Researcher: The target is the bacterial iron-sulfur cluster assembly protein CyaY: MNPSEFDSLADAMMERIARAVEESGADCDCEPKDAGVLELEFADGSRIVVNRHSAAREIWVAARSGGYHFRWNGSGWVDTRGGGELLAALSKLVSEQSNRAVVLR

The starting design is a 71-residue minibinder: QNLREVERLLLRDENGRVYRFIAYEDDDGIPYLRREDEPPGTEYVVSEPDPNIIYVVYPDGSVERFTRVDQ

In silico complex, binder last:
């Protein structure tokens, strides 16, 4: 994947994450930070940080439970350790830190 | 988890205080940081959105932003 293709796909996914969080009804605030980071802040003060990592061609999610890296496979952003698709994984992380079931679409 | 030491670095918090950290990676390439003044086993997950910016995510879910201090 070349840098321009990564930037385009990653930009689209970051925008989709922000919109999905806002539309989900989750009890968290989504705030852009420097360097293109999205920070989700939950009612208990805990946070999730989502960023691109351009050198690795990945999107990184740092949550209370651990670090998760996602790479484009031609059709979706998938966990580099063989987990799942990014929005499904992020739904689980948001649900855990908000203490309610949340589905990000 | 097998954490491999990658580097030692100085990081400045948002109040300007400087801390000594050790950077690690696990077998999957996930990075962690530990303050040198904390015992082994207190390694924290990080976000590295930029070569000079690091966010640390703590076990309670709180997040702290650091910048690298140049040598």
């Amino acid at each position: 994947m070349n840098p321009s293709e990564f930037d385009s796909l990653a930009d689209a996914m970051m925008e989709r994450i922000a919109r999905a969080v806002e539309e989900s009804g989750a009890d968290c605030d989504c705030e852009p930070k420097d360097a293109g980071v999205l920070e989700l802040e939950f009612a208990d003060g805990s946070r999730i940080v989502v960023n691109r990592h351009s050198a690795a061609r990945e999107i990184w999610v740092a949550a209370r439970s651990g670090g998760y890296h996602f790479r484009w496979n031609g059709s979706g952003w998938v966990d580099t350790r063989g987990g799942g698709e990014l929005l499904a994984a992020l739904s689980k992380l948001v649900s855990e830190q908000s203490n309610r079931a949340v589905v990000l679409r | 988890q097998n954490l491999r030491e990658v580097e030692r670095l100085l990081l400045r918090d948002e109040n300007g205080r400087v801390y000594r950290f050790i950077a690690y990676e696990d077998d999957d390439g996930i990075p962690y940081l530990r303050r040198e003044d904390e015992p082994p086993g207190t390694e924290y997950v990080v976000s590295e959105p930029d070569p000079n910016i690091i966010y640390v995510v703590y076990p309670d879910g709180s997040v702290e932003r650091f910048t690298r201090v140049d040598q």

How does it sit?

Modeller: The structures and binding effects described here are computed predictions, not measurements. The binder lies across the target's beta sheet. Centrally, binder S47 hydrogen-bonds to target N51, while binder P31 and E48 rest against target W60. Binder G61 makes a backbone hydrogen bond with the backbone of target R47, and binder Y55 and R65 both engage target D34.

Researcher: What happens with binder substitutions S47F and G61D?

Modeller: S47 touches target V49 as well as N51, and G61 pairs with target R47. Predicted binding is greatly reduced, and the mutant has no reliable placement. Phenylalanine may crowd the centre, or aspartate may disturb the backbone pairing.

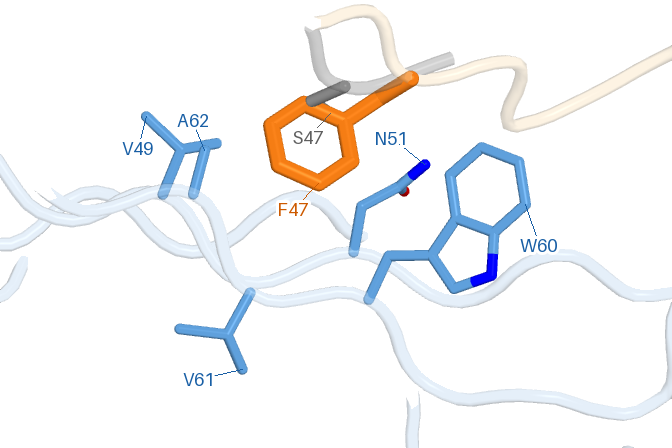
S47F, with the old side chain gray, the new one orange, and target V49, N51, W60, V61 and A62 blue. In every panel, a dashed line is a polar contact in that particular model; the text goes by what most predictions agree on, which may be fewer bonds.

Researcher: What about S47L, V57M and V63Q?

Modeller: Besides the central serine, this replaces valines lying against target A62 and A63 (V57) and target R47 and V49 (V63). It ranks far below the start, with no dependable binding arrangement. All three side chains grow, possibly beyond the room available.

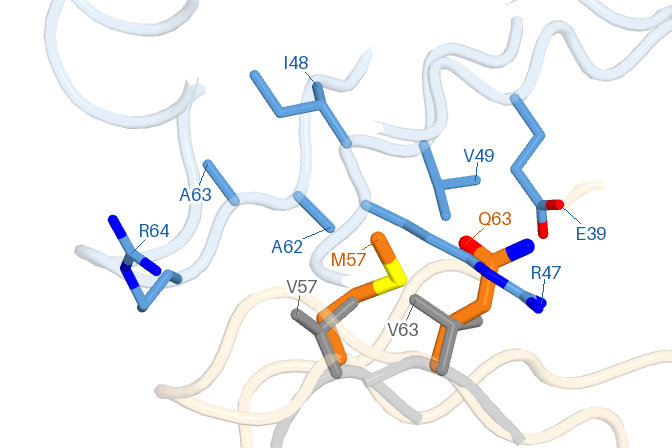
V63Q and V57M, overlaid on the earlier pose, near target R47, V49, A62 and A63.

Researcher: And V46E, S47N and P49R?

Modeller: V46 only grazes target W60 and A62, S47 bonds to target N51, and P49 nestles against target A35, V37 and N51. The mutant comes out far behind in the prediction, its placement uncertain. Losing the compact proline may unsettle that loop, though any of the three could be responsible.

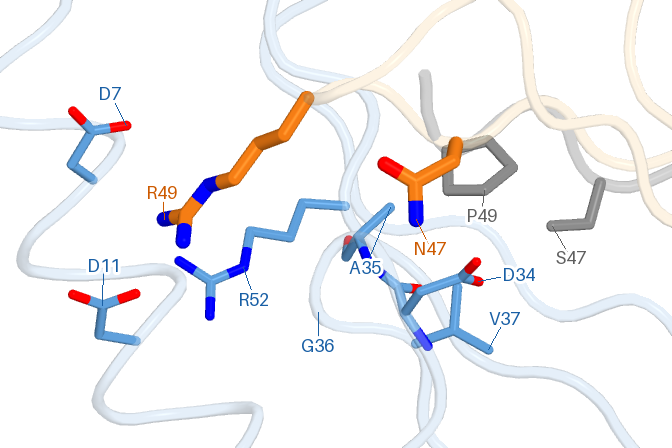
P49R and S47N, overlaid on the earlier pose, with target D34, A35, V37 and R52.

Researcher: How does V45P with S47N fare?

Modeller: V45 lies on target A62 and G66, and S47 on target V49 and N51. Predicted binding is improved, making this the current lead. N47 keeps the N51 bond, adds hydrogen bonds to the backbone of target V49 and W60, and fits against target W60 and A62. P45 retains target G66. Binder E48 gains a bond to target H53, while binder Y55 loses its bond to D34. The longer amide probably reaches partners that serine cannot, though proline may contribute too.

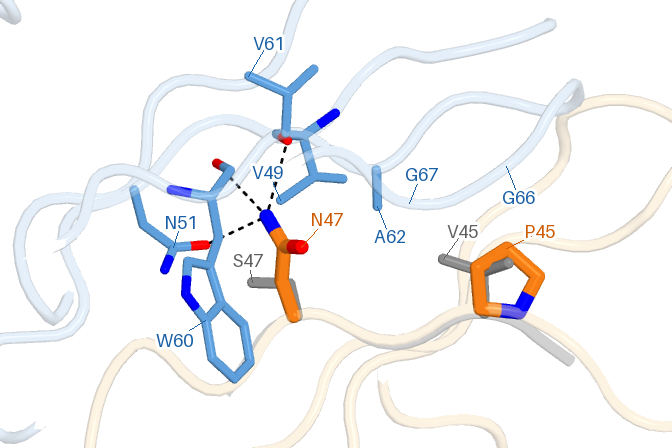
S47N and V45P with target V49, N51, W60, A62 and G66.

Researcher: What do E48A and Y55F do to that lead?

Modeller: E48 bonds to target H53, and Y55 covers target V37 and V49. Predicted affinity is much lower, and no trustworthy complex emerges. Both substitutions remove polar groups, suggesting that at least one helps position the binder.

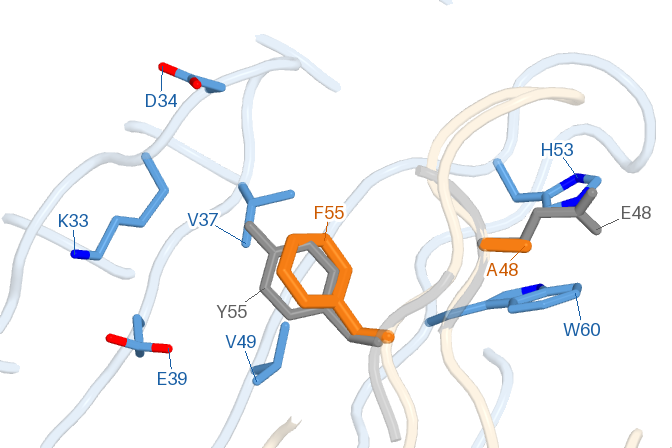
Y55F and E48A with target D34, V37, V49, H53 and W60.

Researcher: And D28E with P31A?

Modeller: D28 leans on target R81, and P31 on target W60. This scores far below the current lead and cannot be placed with confidence. Proline rings often stack well on tryptophan, so losing that contact is a plausible cause, but the longer acid could also matter.

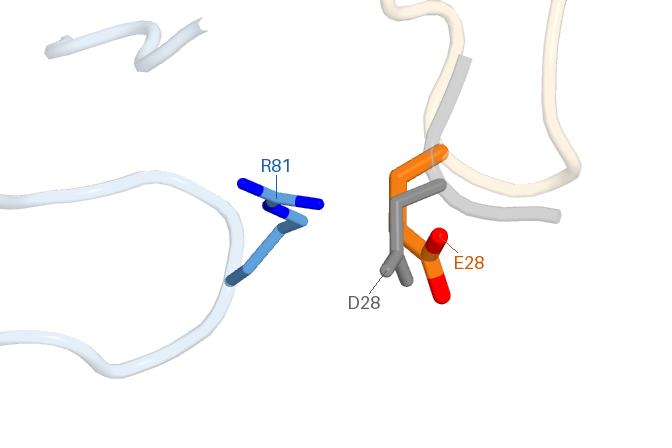
D28E beside target R81.

Researcher: What comes of I54F, Y58F and V63A?

Modeller: I54 has no lasting target contact, Y58 brushes target R64, and V63 meets target R47 and V49. The mutant ranks higher, and all three carry forward. A63 keeps only R47, while the phenylalanines add no contacts. Binder E48 now rests on target W60 instead of bonding to H53, binder V57 reaches target R64, and binder N47 loses its packing against target V49. The smaller alanine may let the sheets settle differently, but its effect is not isolated.

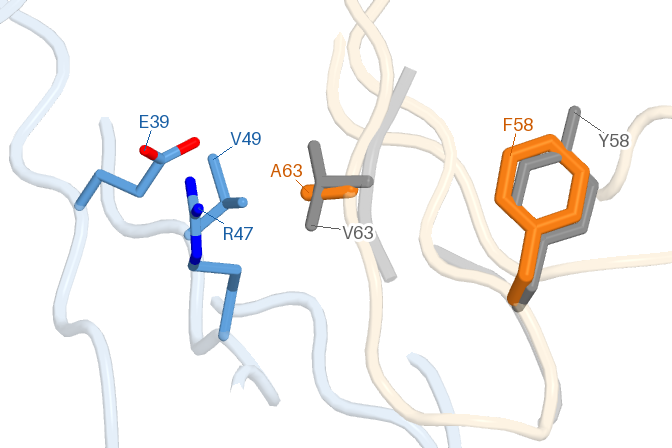
V63A and Y58F with target E39, R47 and V49.

Researcher: How about D27E, N47L and E48D?

Modeller: D27 makes no persistent contact, N47 bonds to target N51 and the nearby backbone, and E48 lies on target W60. Predicted binding is sharply reduced. Leucine touches target V49 through N51 and W60 through A62, but its side chain cannot hydrogen-bond, and D48 scarcely reaches W60. Binder D26 gains a salt bridge to target R81, while some packing elsewhere disappears. Burying polar target groups without partners may be costly.

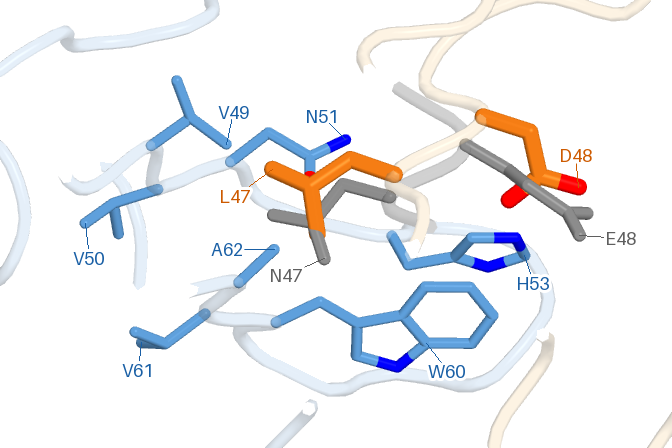
N47L and E48D with target V49, N51, H53, W60 and A62.

Researcher: What about G61Y and R65K?

Modeller: G61 pairs with the backbone of target R47, and R65 forms a salt bridge with target D34. The mutant ranks far lower, without a convincing placement. Lysine preserves the charge, so bulk at the glycine seems the likelier problem, although lysine's shorter reach could count.

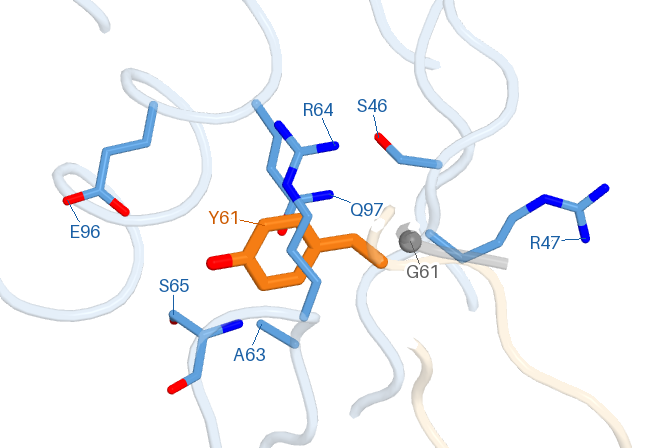
G61Y, overlaid on the earlier pose, near target S46, R47, A63 and R64.

Researcher: And N15S with P59Q?

Modeller: N15 has no regular contact with the target, and P59 only skims target R64. This comes out ahead in the prediction and becomes the current lead. S15 and Q59 are just as peripheral as their predecessors, so the contacts do not explain the gain.

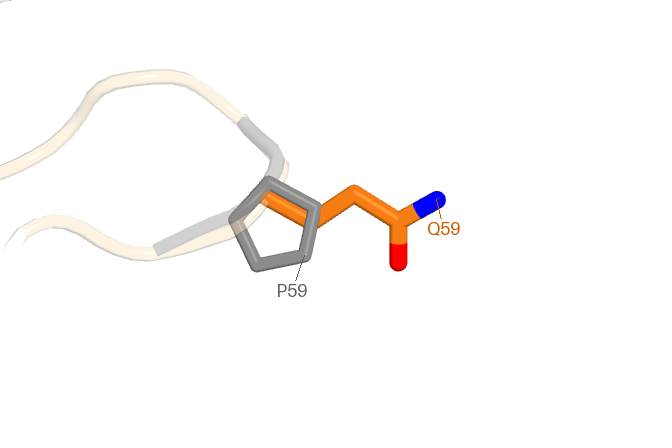
P59Q, with no target residue close enough to be drawn.

Researcher: What follows from Y55M and R65Y?

Modeller: In the current lead, Y55 again hydrogen-bonds to target D34 while covering V37 and V49, and R65 pairs with the same aspartate. Predicted affinity is far lower. Methionine keeps both valine contacts, but neither new residue engages D34, and binder V57 loses target R64. Hydrophobic cover alone seems insufficient beside this acid.

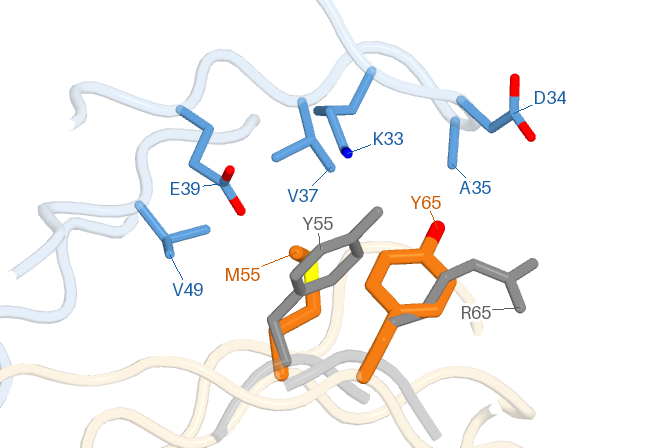
Y55M and R65Y with target D34, V37 and V49.

Researcher: How do P49L and A63D fare?

Modeller: Binder P49 sits against target A35, V37 and N51, and binder A63 against target R47. The mutant scores far below the current lead, with its position unresolved. An acid near arginine might seem attractive, but any benefit appears outweighed, perhaps by burying that charge or losing the proline's shape.

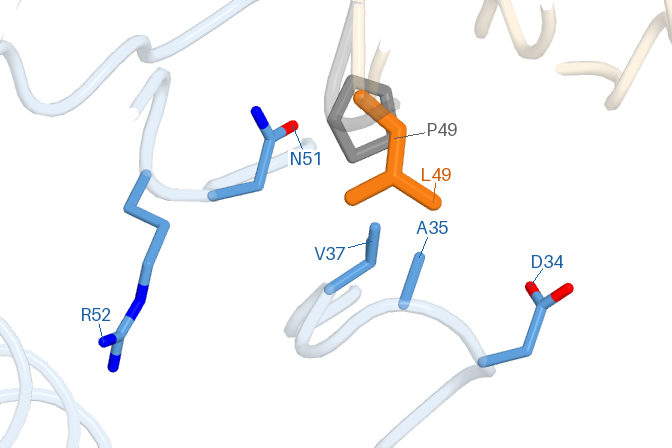
P49L, overlaid on the earlier pose, near target A35, V37 and N51.

Researcher: What about I30L, E48G and I53F?

Modeller: I30 contacts target G67 and H69, E48 contacts target W60, and I53 lightly touches target D34 and A35. Predicted binding is greatly reduced, leaving no credible complex to inspect. Glycine may loosen the loop while removing a W60 contact, though either reshaped hydrophobic residue could also fit poorly.

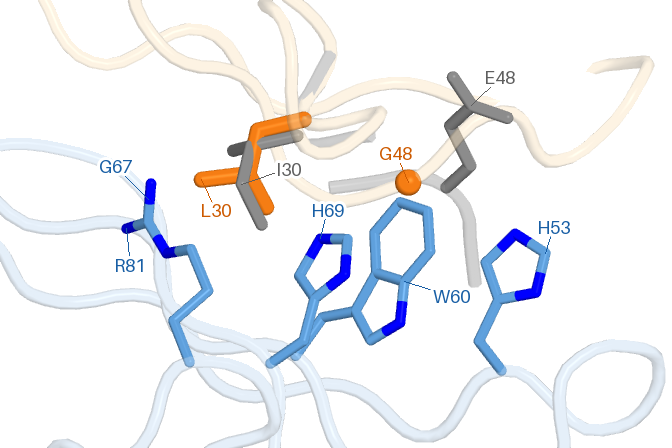
I30L and E48G with target H53, W60, G67 and H69.

Researcher: And P45V, N47S and F58Y, which restore starting residues?

Modeller: P45 touches target G66, N47 makes the central hydrogen bonds, and F58 grazes target R64. This ranks lower than the current lead. V45 and Y58 keep those contacts, but serine retains only the bond to target N51, and binder V57 loses R64. That supports a role for asparagine's bonds to the target backbone, without isolating it.

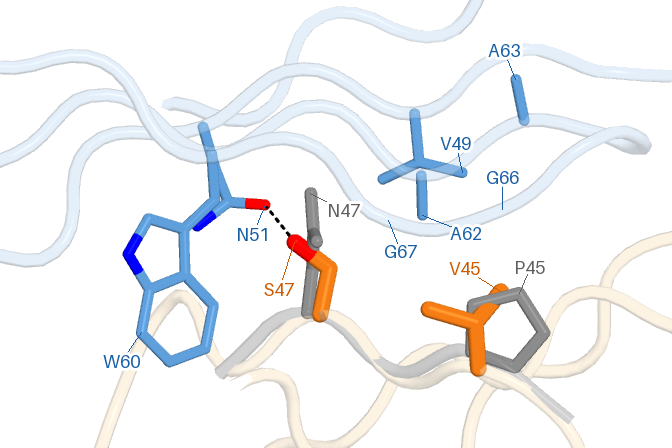
N47S and P45V with target V49, N51, W60 and G66.

Researcher: What happens with P45S and N47L?

Modeller: P45 rests on target G66, while N47 bonds to target V49, N51 and W60. The mutant falls far behind in the prediction. S45 gains a bond to the backbone of target A63, binder Y32 gains one to that of target G67, and leucine packs broadly. Yet the central hydrogen bonds vanish, along with binder E48's contact with W60 and binder V57's with target R64. Extra packing apparently cannot replace that polar fit.

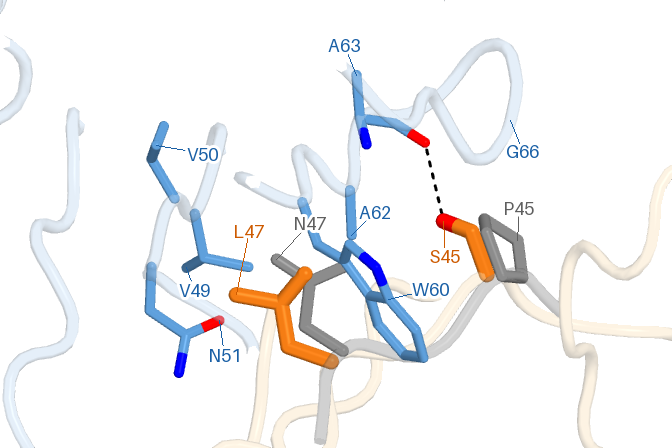
N47L and P45S with target V49, N51, W60, A63 and G66.

Researcher: How about N47A, P51L and V69I?

Modeller: Of these, only N47 consistently touches the target, at V49, N51, W60 and A62. Predicted affinity is lower. Alanine simply rests on target V49, L51 and I69 stay uninvolved, and binder E48 gains a backbone bond to target N51. Losing the amide probably explains the decline, which may be milder than in the leucine mutants because alanine leaves room for that bond.

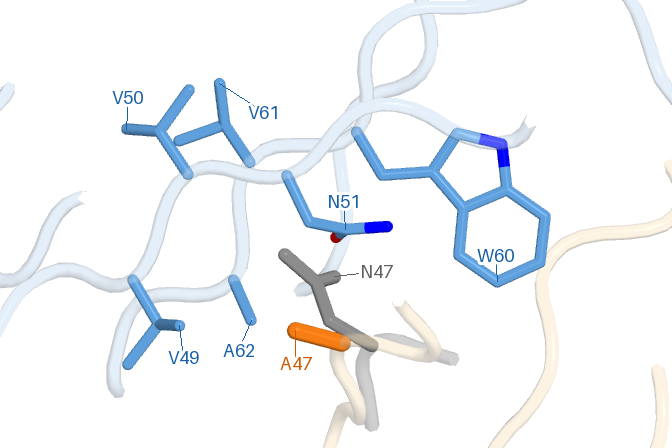
N47A with target V49, N51, W60 and A62.

Researcher: And P31K with R65E?

Modeller: P31 lies against target W60, and R65 bridges to target D34. This scores below the current lead. Lysine still meets W60, but E65 has no stable contact, binder Y55 loses its bond to D34, and binder V57 loses target R64. Charge repulsion near D34 is a reasonable explanation.

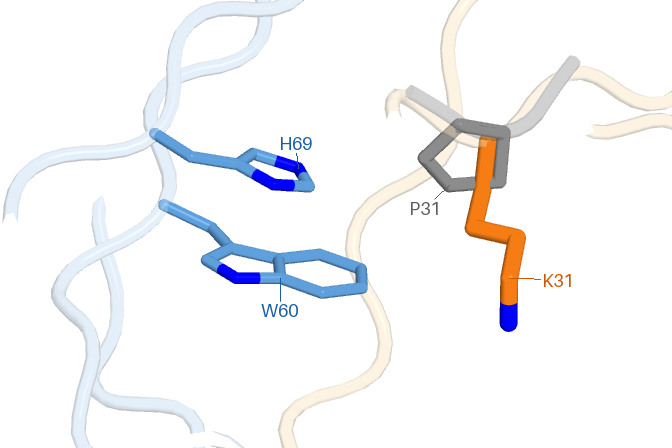
P31K with target W60 and H69.

Researcher: Which design is best overall?

Modeller: The one carrying N15S, V45P, S47N, I54F, Y58F, P59Q and V63A ranks far above the start, with a confidently predicted interface. Its sequence is: QNLREVERLLLRDESGRVYRFIAYEDDDGIPYLRREDEPPGTEYPVNEPDPNIFYVVFQDGSAERFTRVDQ

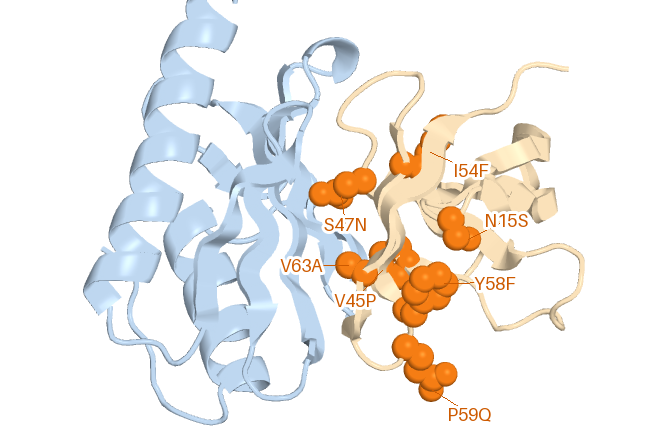
The final complex, with the target pale blue, the binder pale orange, and side chains that differ from the start as orange spheres.

Researcher: What does this target want from a binder?

Modeller: The predictions favor asparagine at binder position 47, bonding to target N51 and the backbone of V49 and W60. Around it they favor compact packing: binder P31 and E48 on target W60, P49 on target A35 and V37, P45 on target G66, I30 on target G67 and H69, and V57 along target A62 to R64. Toward the edges, they favor small residues, binder G61 and A63, beside target R47, binder D28 against target R81, and a hydrogen-bond donor and a positive charge, binder Y55 and R65, facing target D34.

They disfavor designs with large hydrophobic residues at binder position 47, bulk or charge at 61, a shortened side chain at 48, replacement of P49, or loss of the partners for target D34. Because the substitutions come in groups, each single-position preference remains an inference.